Client: My target is a DUF1499 domain-containing protein from Synechococcales: MPAAASLLHVAGSVPDTLGLKDGALPTCPSANHCVREDWPLADPIAALAQLQPVVAAMPGTRIETGAEPAATYLHATAESRLFGFIDDLELASDPDHGVLQVRSASRLGDSDLGVNRKRIELLREALLP

The starting minibinder is: GGVDNIDVDDLSADTFLELARELGMDSPDIVADVRKAFAILSEEELKIEKYKFIQIYRKAMAQ

The predicted pose of the binder on its target:
């Protein structure tokens, strides 16, 4: 059997919130472990493509969907090194509204200790000129 | 030594981190990982993870 990515694996189901619902990433049920934003950008498709290698380089992060160059939706998991807590990062280019939609949410816990906010701010800074 | 006397049921977050450091896992992300686990897992869930970790730790140190 292949080994797990972390040393320990706490249980965490794949959430049913993943993906676009009526063209939008879902709102957060709570701000304590979930961040959801629309980022106004002139070219959201190009922005998503620029972020793909940044996401792939983040610690414990694996792109599950959307690694191809023309992807308009990306889902990545960020797994903590020891206990295997999983955060889901989602990016969706939305050129019709001139935004990149972003969502970062923890699968387990009532608090994320600020990790989801920090993750999306690092991505936002990677897009700055 | 000290690690041979560990009571897994009474393993504190600080002691857990000390053992993780001996495995070379002492970065700020590991500290946050352990703190989150002790904060959000139930007593039963945490006991299971403590036991799994101690087995991994003993195997790594037996070389």
């Amino acid at each position: 059997m292949p080994a797990a990515a972390s040393l320990l694996h706490v249980a965490g189901s794949v959430p049913d919130t993943l993906g676009l619902k009526d063209g939008a990433l879902p709102t957060c049920p709570s701000a304590n472990h979930c961040v959801r934003e629309d980022w106004p950008l002139a070219d959201p498709i190009a922005a998503l493509a620029q972020l793909q290698p940044v996401v792939a380089a983040m610690p414990g992060t694996r792109i599950e969907t959307g690694a191809e160059p023309a992807a308009t939706y990306l889902h990545a998991t960020a797994e903590s090194r020891l206990f295997g807590f999983i955060d889901d990062l989602e990016l969706a280019s939305d050129p019709d509204h001139g935004v990149l939609q972003v969502r970062s949410a923890s699968r387990l816990g009532d608090s994320d200790l600020g990790v989801n906010r920090k993750r999306i701010e690092l991505l936002r800074e990677a897009l700055l000129p | 030594g000290g690690v041979d006397n560990i009571d897994v049921d009474d393993l504190s977050a600080d002691t857990f981190l000390e053992l993780a450091r001996e495995l070379g896992m002492d970065s700020p992300d590991i500290v946050a990982d352990v703190r989150k686990a002790f904060a959000i897992l139930s007593e039963e869930e945490l006991k299971i993870e403590k036991y799994k970790f101690i087995q991994i730790y003993r195997k790594a140190m037996a070389q």

How does it sit?

Consultant: All structures and outcomes here come from computation, not measurement. The binder's helices gather around the target's Leu82, Phe83 and Phe85, with helix 3 also covering target Leu7, Leu8 and Val10. On helix 2, binder Asp33 hydrogen-bonds to target Ser80 and the backbone of Arg81, Leu82 and Phe83.

Client: What do D33E and E49F do together?

Consultant: Predicted affinity decreases sharply, with no reliable binding mode. The longer glutamate may disrupt Asp33's hydrogen bonds, or phenylalanine may crowd Glu49's place against target Leu8, Val10 and Phe83.

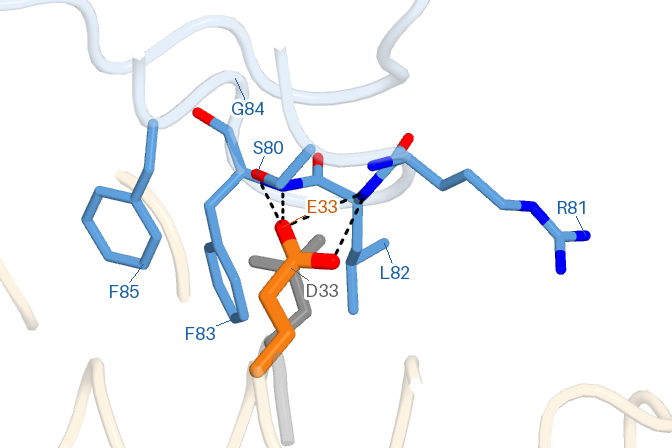
D33E beside target Ser80 through Phe85, with the old side chain gray, the new one orange and target residues blue. Dashes in these pictures mark polar contacts in a single prediction; some don't hold up in repeat predictions, and the text doesn't count them.

Client: And D29E?

Consultant: It ranks lower. Despite the conserved charge, the salt bridge to target Arg81 disappears, as does binder Ser27's hydrogen bond to that arginine. Side-chain length seems to matter here.

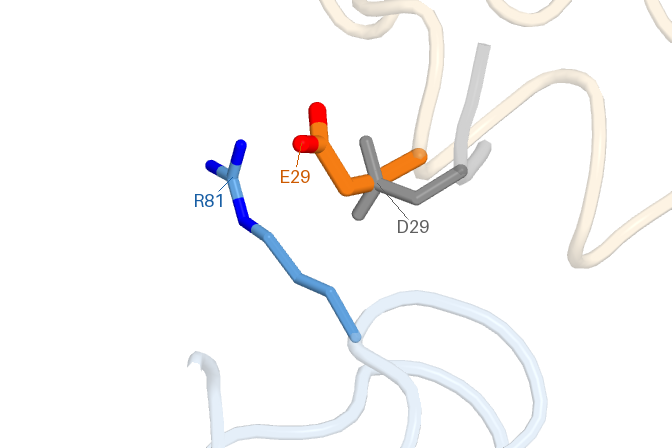
D29E with target Arg81.

Client: What about I56T?

Consultant: This variant is expected to be a much weaker binder, and its placement is uncertain. Ile56 on helix 3 rests against target Leu7, which the smaller, polar threonine probably covers poorly.

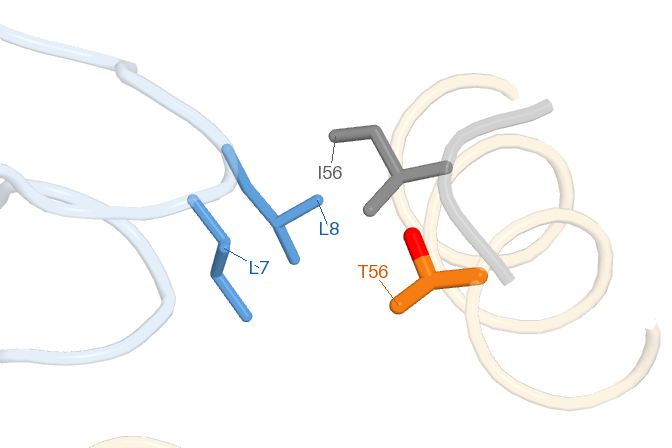
I56T near target Leu7 and Leu8.

Client: M25L with K52Y?

Consultant: The pair underperforms badly in silico. Met25 touches target Leu7 and Leu82 from a loop, and Lys52 lies against target Leu8. Their replacements yield no dependable complex, and either could be responsible.

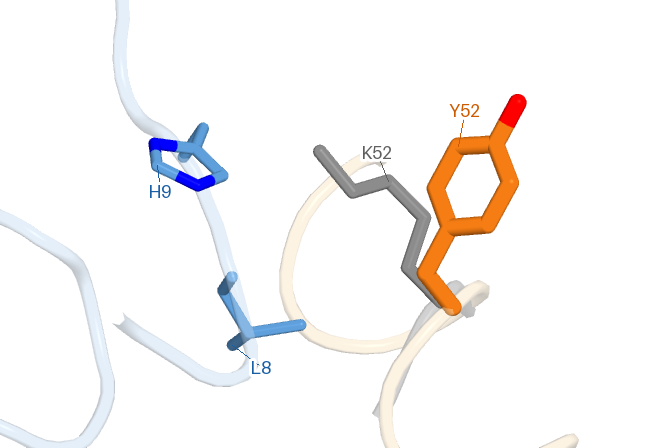
K52Y overlaid on the earlier pose, near target Leu8 and His9.

Client: How about A37I, K52H and I56Y?

Consultant: They rank far lower, without a settled pose. Ala37 fits against target Phe83 and Phe85, where isoleucine may be too bulky, though the other changes also alter the side chains meeting target Leu8 and Leu7.

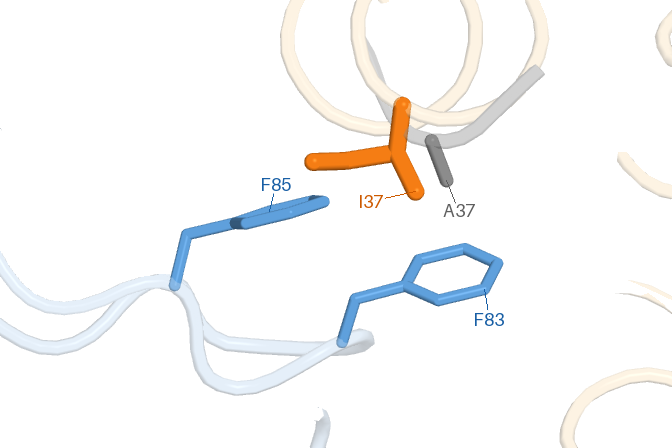
A37I overlaid on the earlier pose, with target Phe83 and Phe85.

Client: And I40T?

Consultant: Predicted affinity decreases, and the pose becomes doubtful. Ile40 covers target Phe85, Leu108 and Gly109. Threonine keeps the branching but offers less hydrophobic surface, a likely cost.

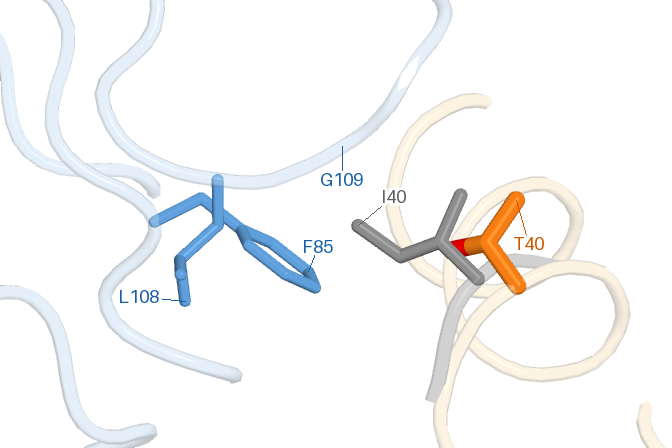
I40T overlaid on the earlier pose, beside target Phe85, Leu108 and Gly109.

Client: What does M25F do?

Consultant: It outperforms the start in silico and becomes the incumbent. Phe25 keeps methionine's contact with target Leu7, though not Leu82, and binder Phe53 now reaches Leu7 too. The rigid ring may organize this hydrophobic cluster better than a flexible chain.

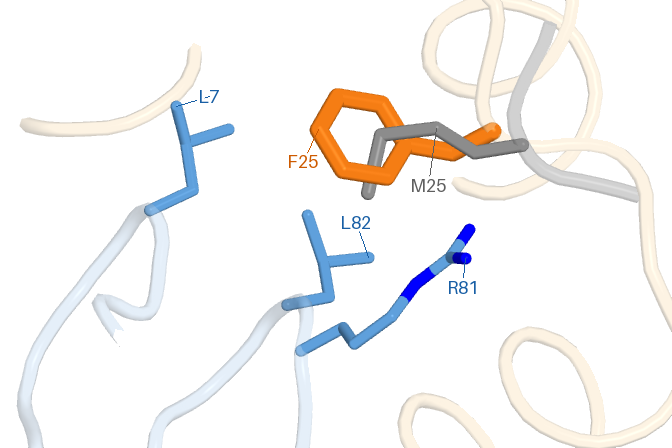
M25F among target Leu7, Arg81 and Leu82.

Client: On that background, D33Y?

Consultant: Predicted affinity falls steeply, leaving no credible pose. Aspartate's compact carboxylate suits the target backbone from Arg81 to Phe83, and a large neutral ring presumably cannot reproduce those hydrogen bonds.

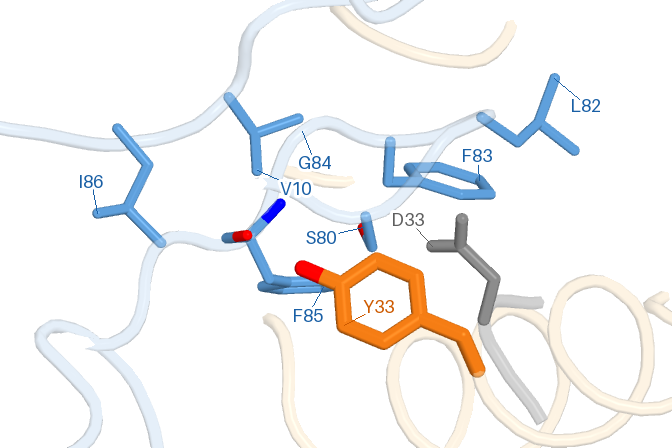
D33Y overlaid on the earlier pose, near target Ser80, Leu82 and Phe83.

Client: F25Y, I40S and I56R together?

Consultant: That variant ranks far below the incumbent and cannot be placed reliably. Each change adds polarity at a hydrophobic contact: binder positions 25 and 56 face target Leu7, and 40 faces target Phe85. That is a plausible cause, but the effects are inseparable.

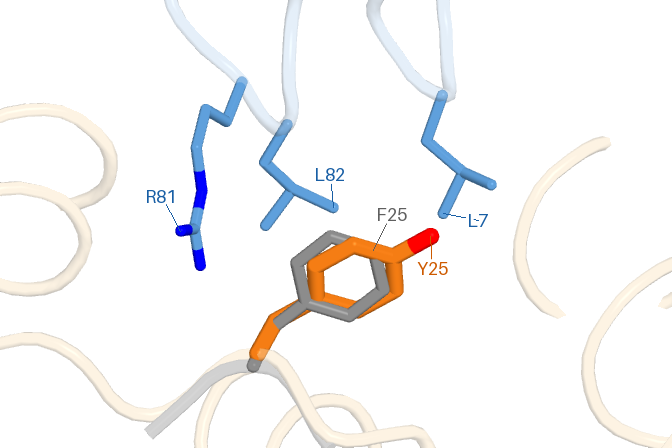
F25Y overlaid on the earlier pose, with target Leu7, Arg81 and Leu82.

Client: What about F16G, A37L and L41F?

Consultant: A much weaker binder is expected, with no clear docking arrangement. Glycine removes the helix 1 ring touching target Leu82 and Phe83, while the other changes add bulk near target Phe85. Both a cavity and crowding are possible.

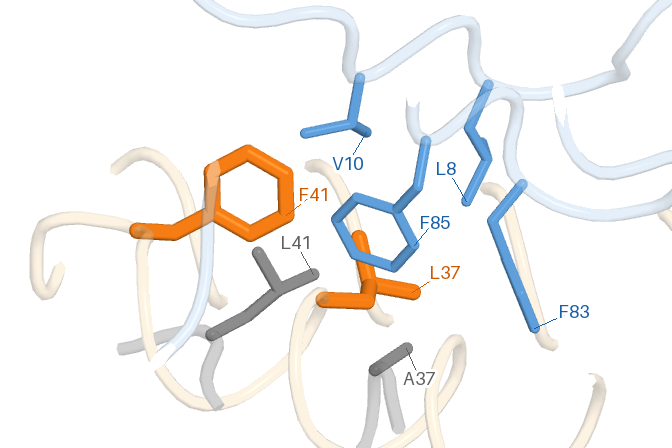
A37L and L41F with target Leu8, Val10, Phe83 and Phe85.

Client: And A37Q alone?

Consultant: It underperforms heavily in silico, again without a trustworthy pose. This isolated change suggests that alanine's niche against target Phe83 and Phe85 cannot accommodate a longer, polar side chain.

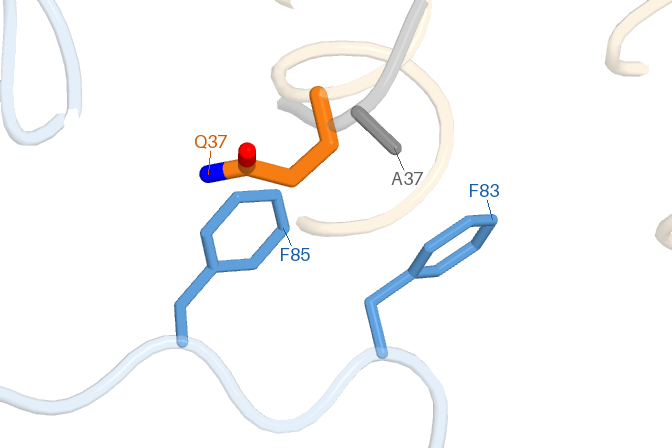
A37Q overlaid on the earlier pose, beside target Phe83 and Phe85.

Client: How do A20M, K36R and F53Y fare?

Consultant: They rank far lower, and the new contacts are unresolved. In the incumbent, Ala20 grazes target Leu82, Lys36 lies on target Phe85, and Phe53 meets target Leu7 and Leu8. Added bulk or a buried hydroxyl might interfere.

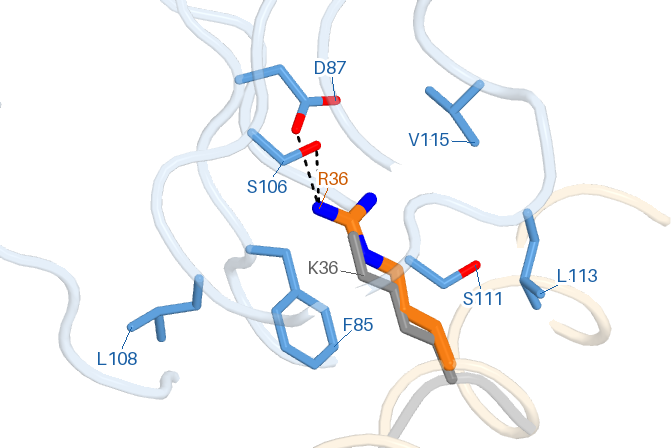
K36R near target Phe85, Asp87 and Ser106.

Client: What about K36R with E49Q?

Consultant: Predicted affinity increases, so both join Phe25 in the incumbent. Arg36 stays on target Phe85 and adds a salt bridge to Asp87 and a hydrogen bond to Ser106, interactions that suit its broad guanidinium group. Gln49 touches target Leu8 as well as Val10 and Phe83, and binder Ala39 gains target Leu113. Neither change earns sole credit, but the previous variant's loss now seems more attributable to A20M or F53Y.

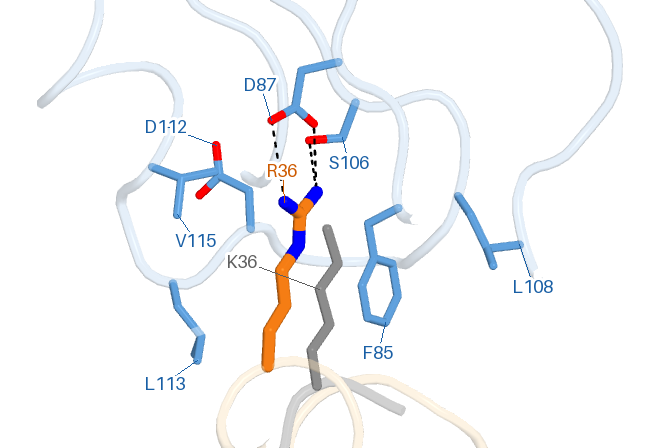
K36R with target Phe85, Asp87, Ser106 and Leu113.

Client: And R35E?

Consultant: The ranking is essentially unchanged, so Arg35 stays. Either side chain only brushes target Leu113, which may be why reversing the charge matters little.

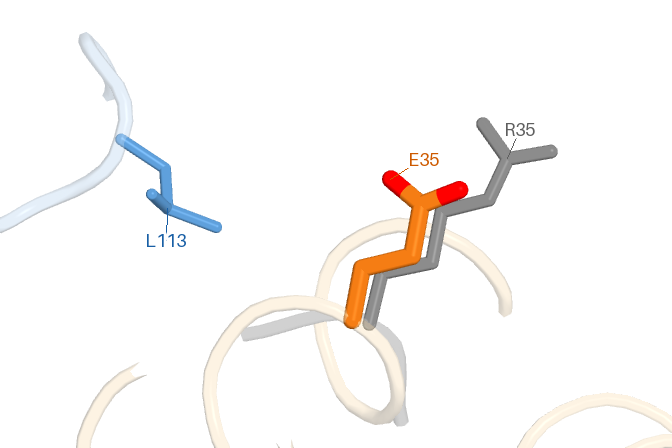
R35E near target Leu113.

Client: F16M, F25Y and A39L?

Consultant: This variant is expected to be a weaker binder. Met16 keeps target Phe83 but loses Leu82. Tyr25 holds target Leu7 and Leu82 but loses Arg81, all of which Phe25 touches in the current incumbent. Leu39 gives up alanine's contact with target Leu113. The thinner packing probably explains the decline.

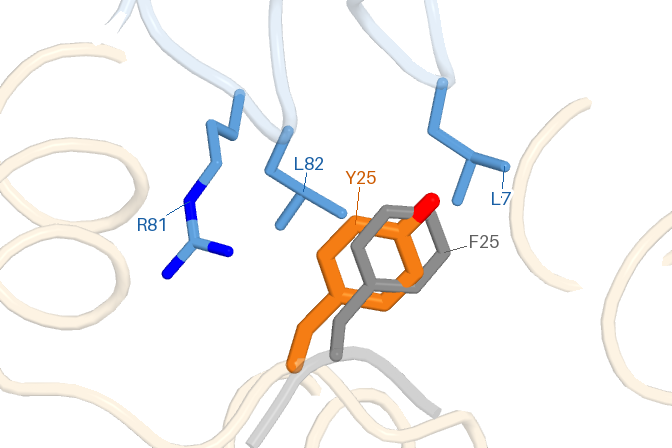
F25Y beside target Leu7, Arg81 and Leu82.

Client: What does R58K do?

Consultant: Predicted affinity holds about level, and the incumbent stands. Neither residue at this helix 3 position engages the target consistently.

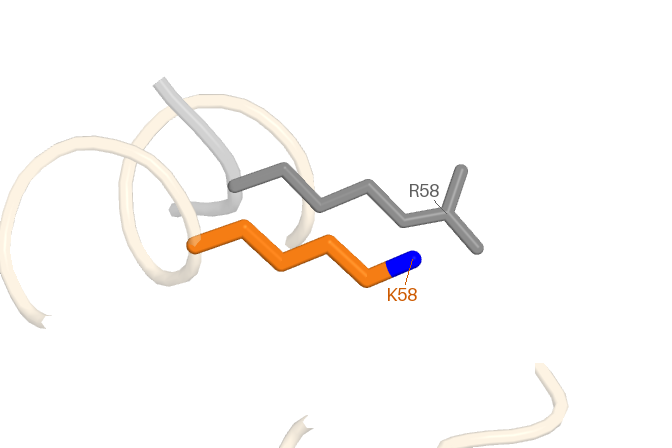
R58K, with no target residue close enough to draw.

Client: A37G with A62S?

Consultant: They roughly tie with the incumbent and are not kept. Gly37 only skims target Phe83 and Phe85. Binder Phe38 and Leu46 gain packing against Phe83, while binder Asp33 and Gln49 lose it, and binder Phe53 leaves target Leu8. These shifts may cancel out. Position 62 makes no lasting contact either way.

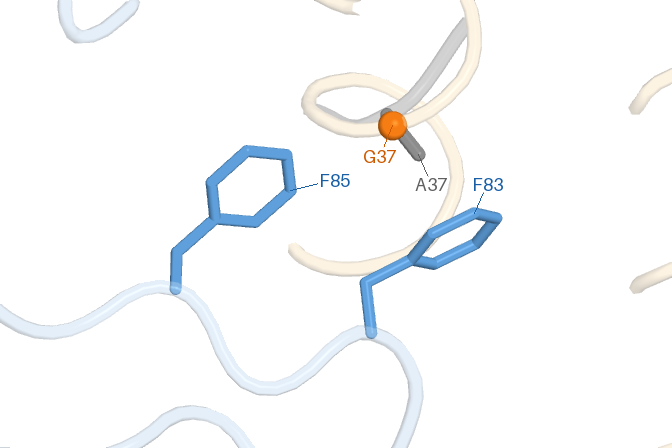
A37G with target Phe83 and Phe85.

Client: And V3I, A32I and A37G?

Consultant: This variant ranks higher and becomes the incumbent. Ile32 reaches target Leu113, which alanine does not, and binder Arg36 adds packing on target Leu113 and Val115. With Gly37, binder Leu46 again meets target Phe83 as Asp33's packing there lapses. Position 3 stays out of the interface. Since A37G brings no gain alongside A62S, Ile32 is the likeliest contributor, though no variant isolates it.

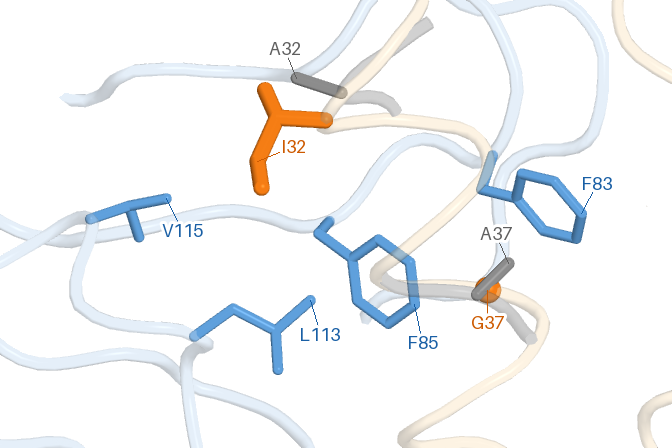
A37G and A32I with target Phe83, Phe85, Leu113 and Val115.

Client: Which design is best overall?

Consultant: That one, carrying V3I, M25F, A32I, K36R, A37G and E49Q. It ranks far above the start, with a confidently predicted interface: GGIDNIDVDDLSADTFLELARELGFDSPDIVIDVRRGFAILSEEELKIQKYKFIQIYRKAMAQ

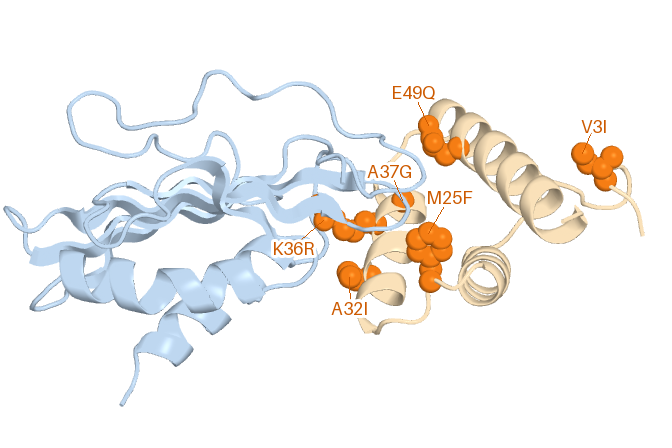
The final complex, with the target pale blue, the binder pale orange and side chains that differ from the start as orange spheres.

Client: So what does this target want from a binder?

Consultant: The predictions favor hydrophobic cover around precisely placed polar groups. On the binder, that means Phe16 against target Leu82 and Phe83, Ile40 and Leu41 against target Phe85, and Phe25, Phe53 and Ile56 around target Leu7. They favor short aspartates at binder positions 29 and 33, the latter holding the target backbone from Arg81 to Phe83. Within combinations, they also favor Arg36 reaching target Asp87 and Ser106, neutral Gln49 beside target Val10, and Ile32 on target Leu113.

Binder position 37 does best small, as alanine or glycine. The predictions argue against bulk there, longer side chains at 29 or 33, and polar replacements at 40 or 56.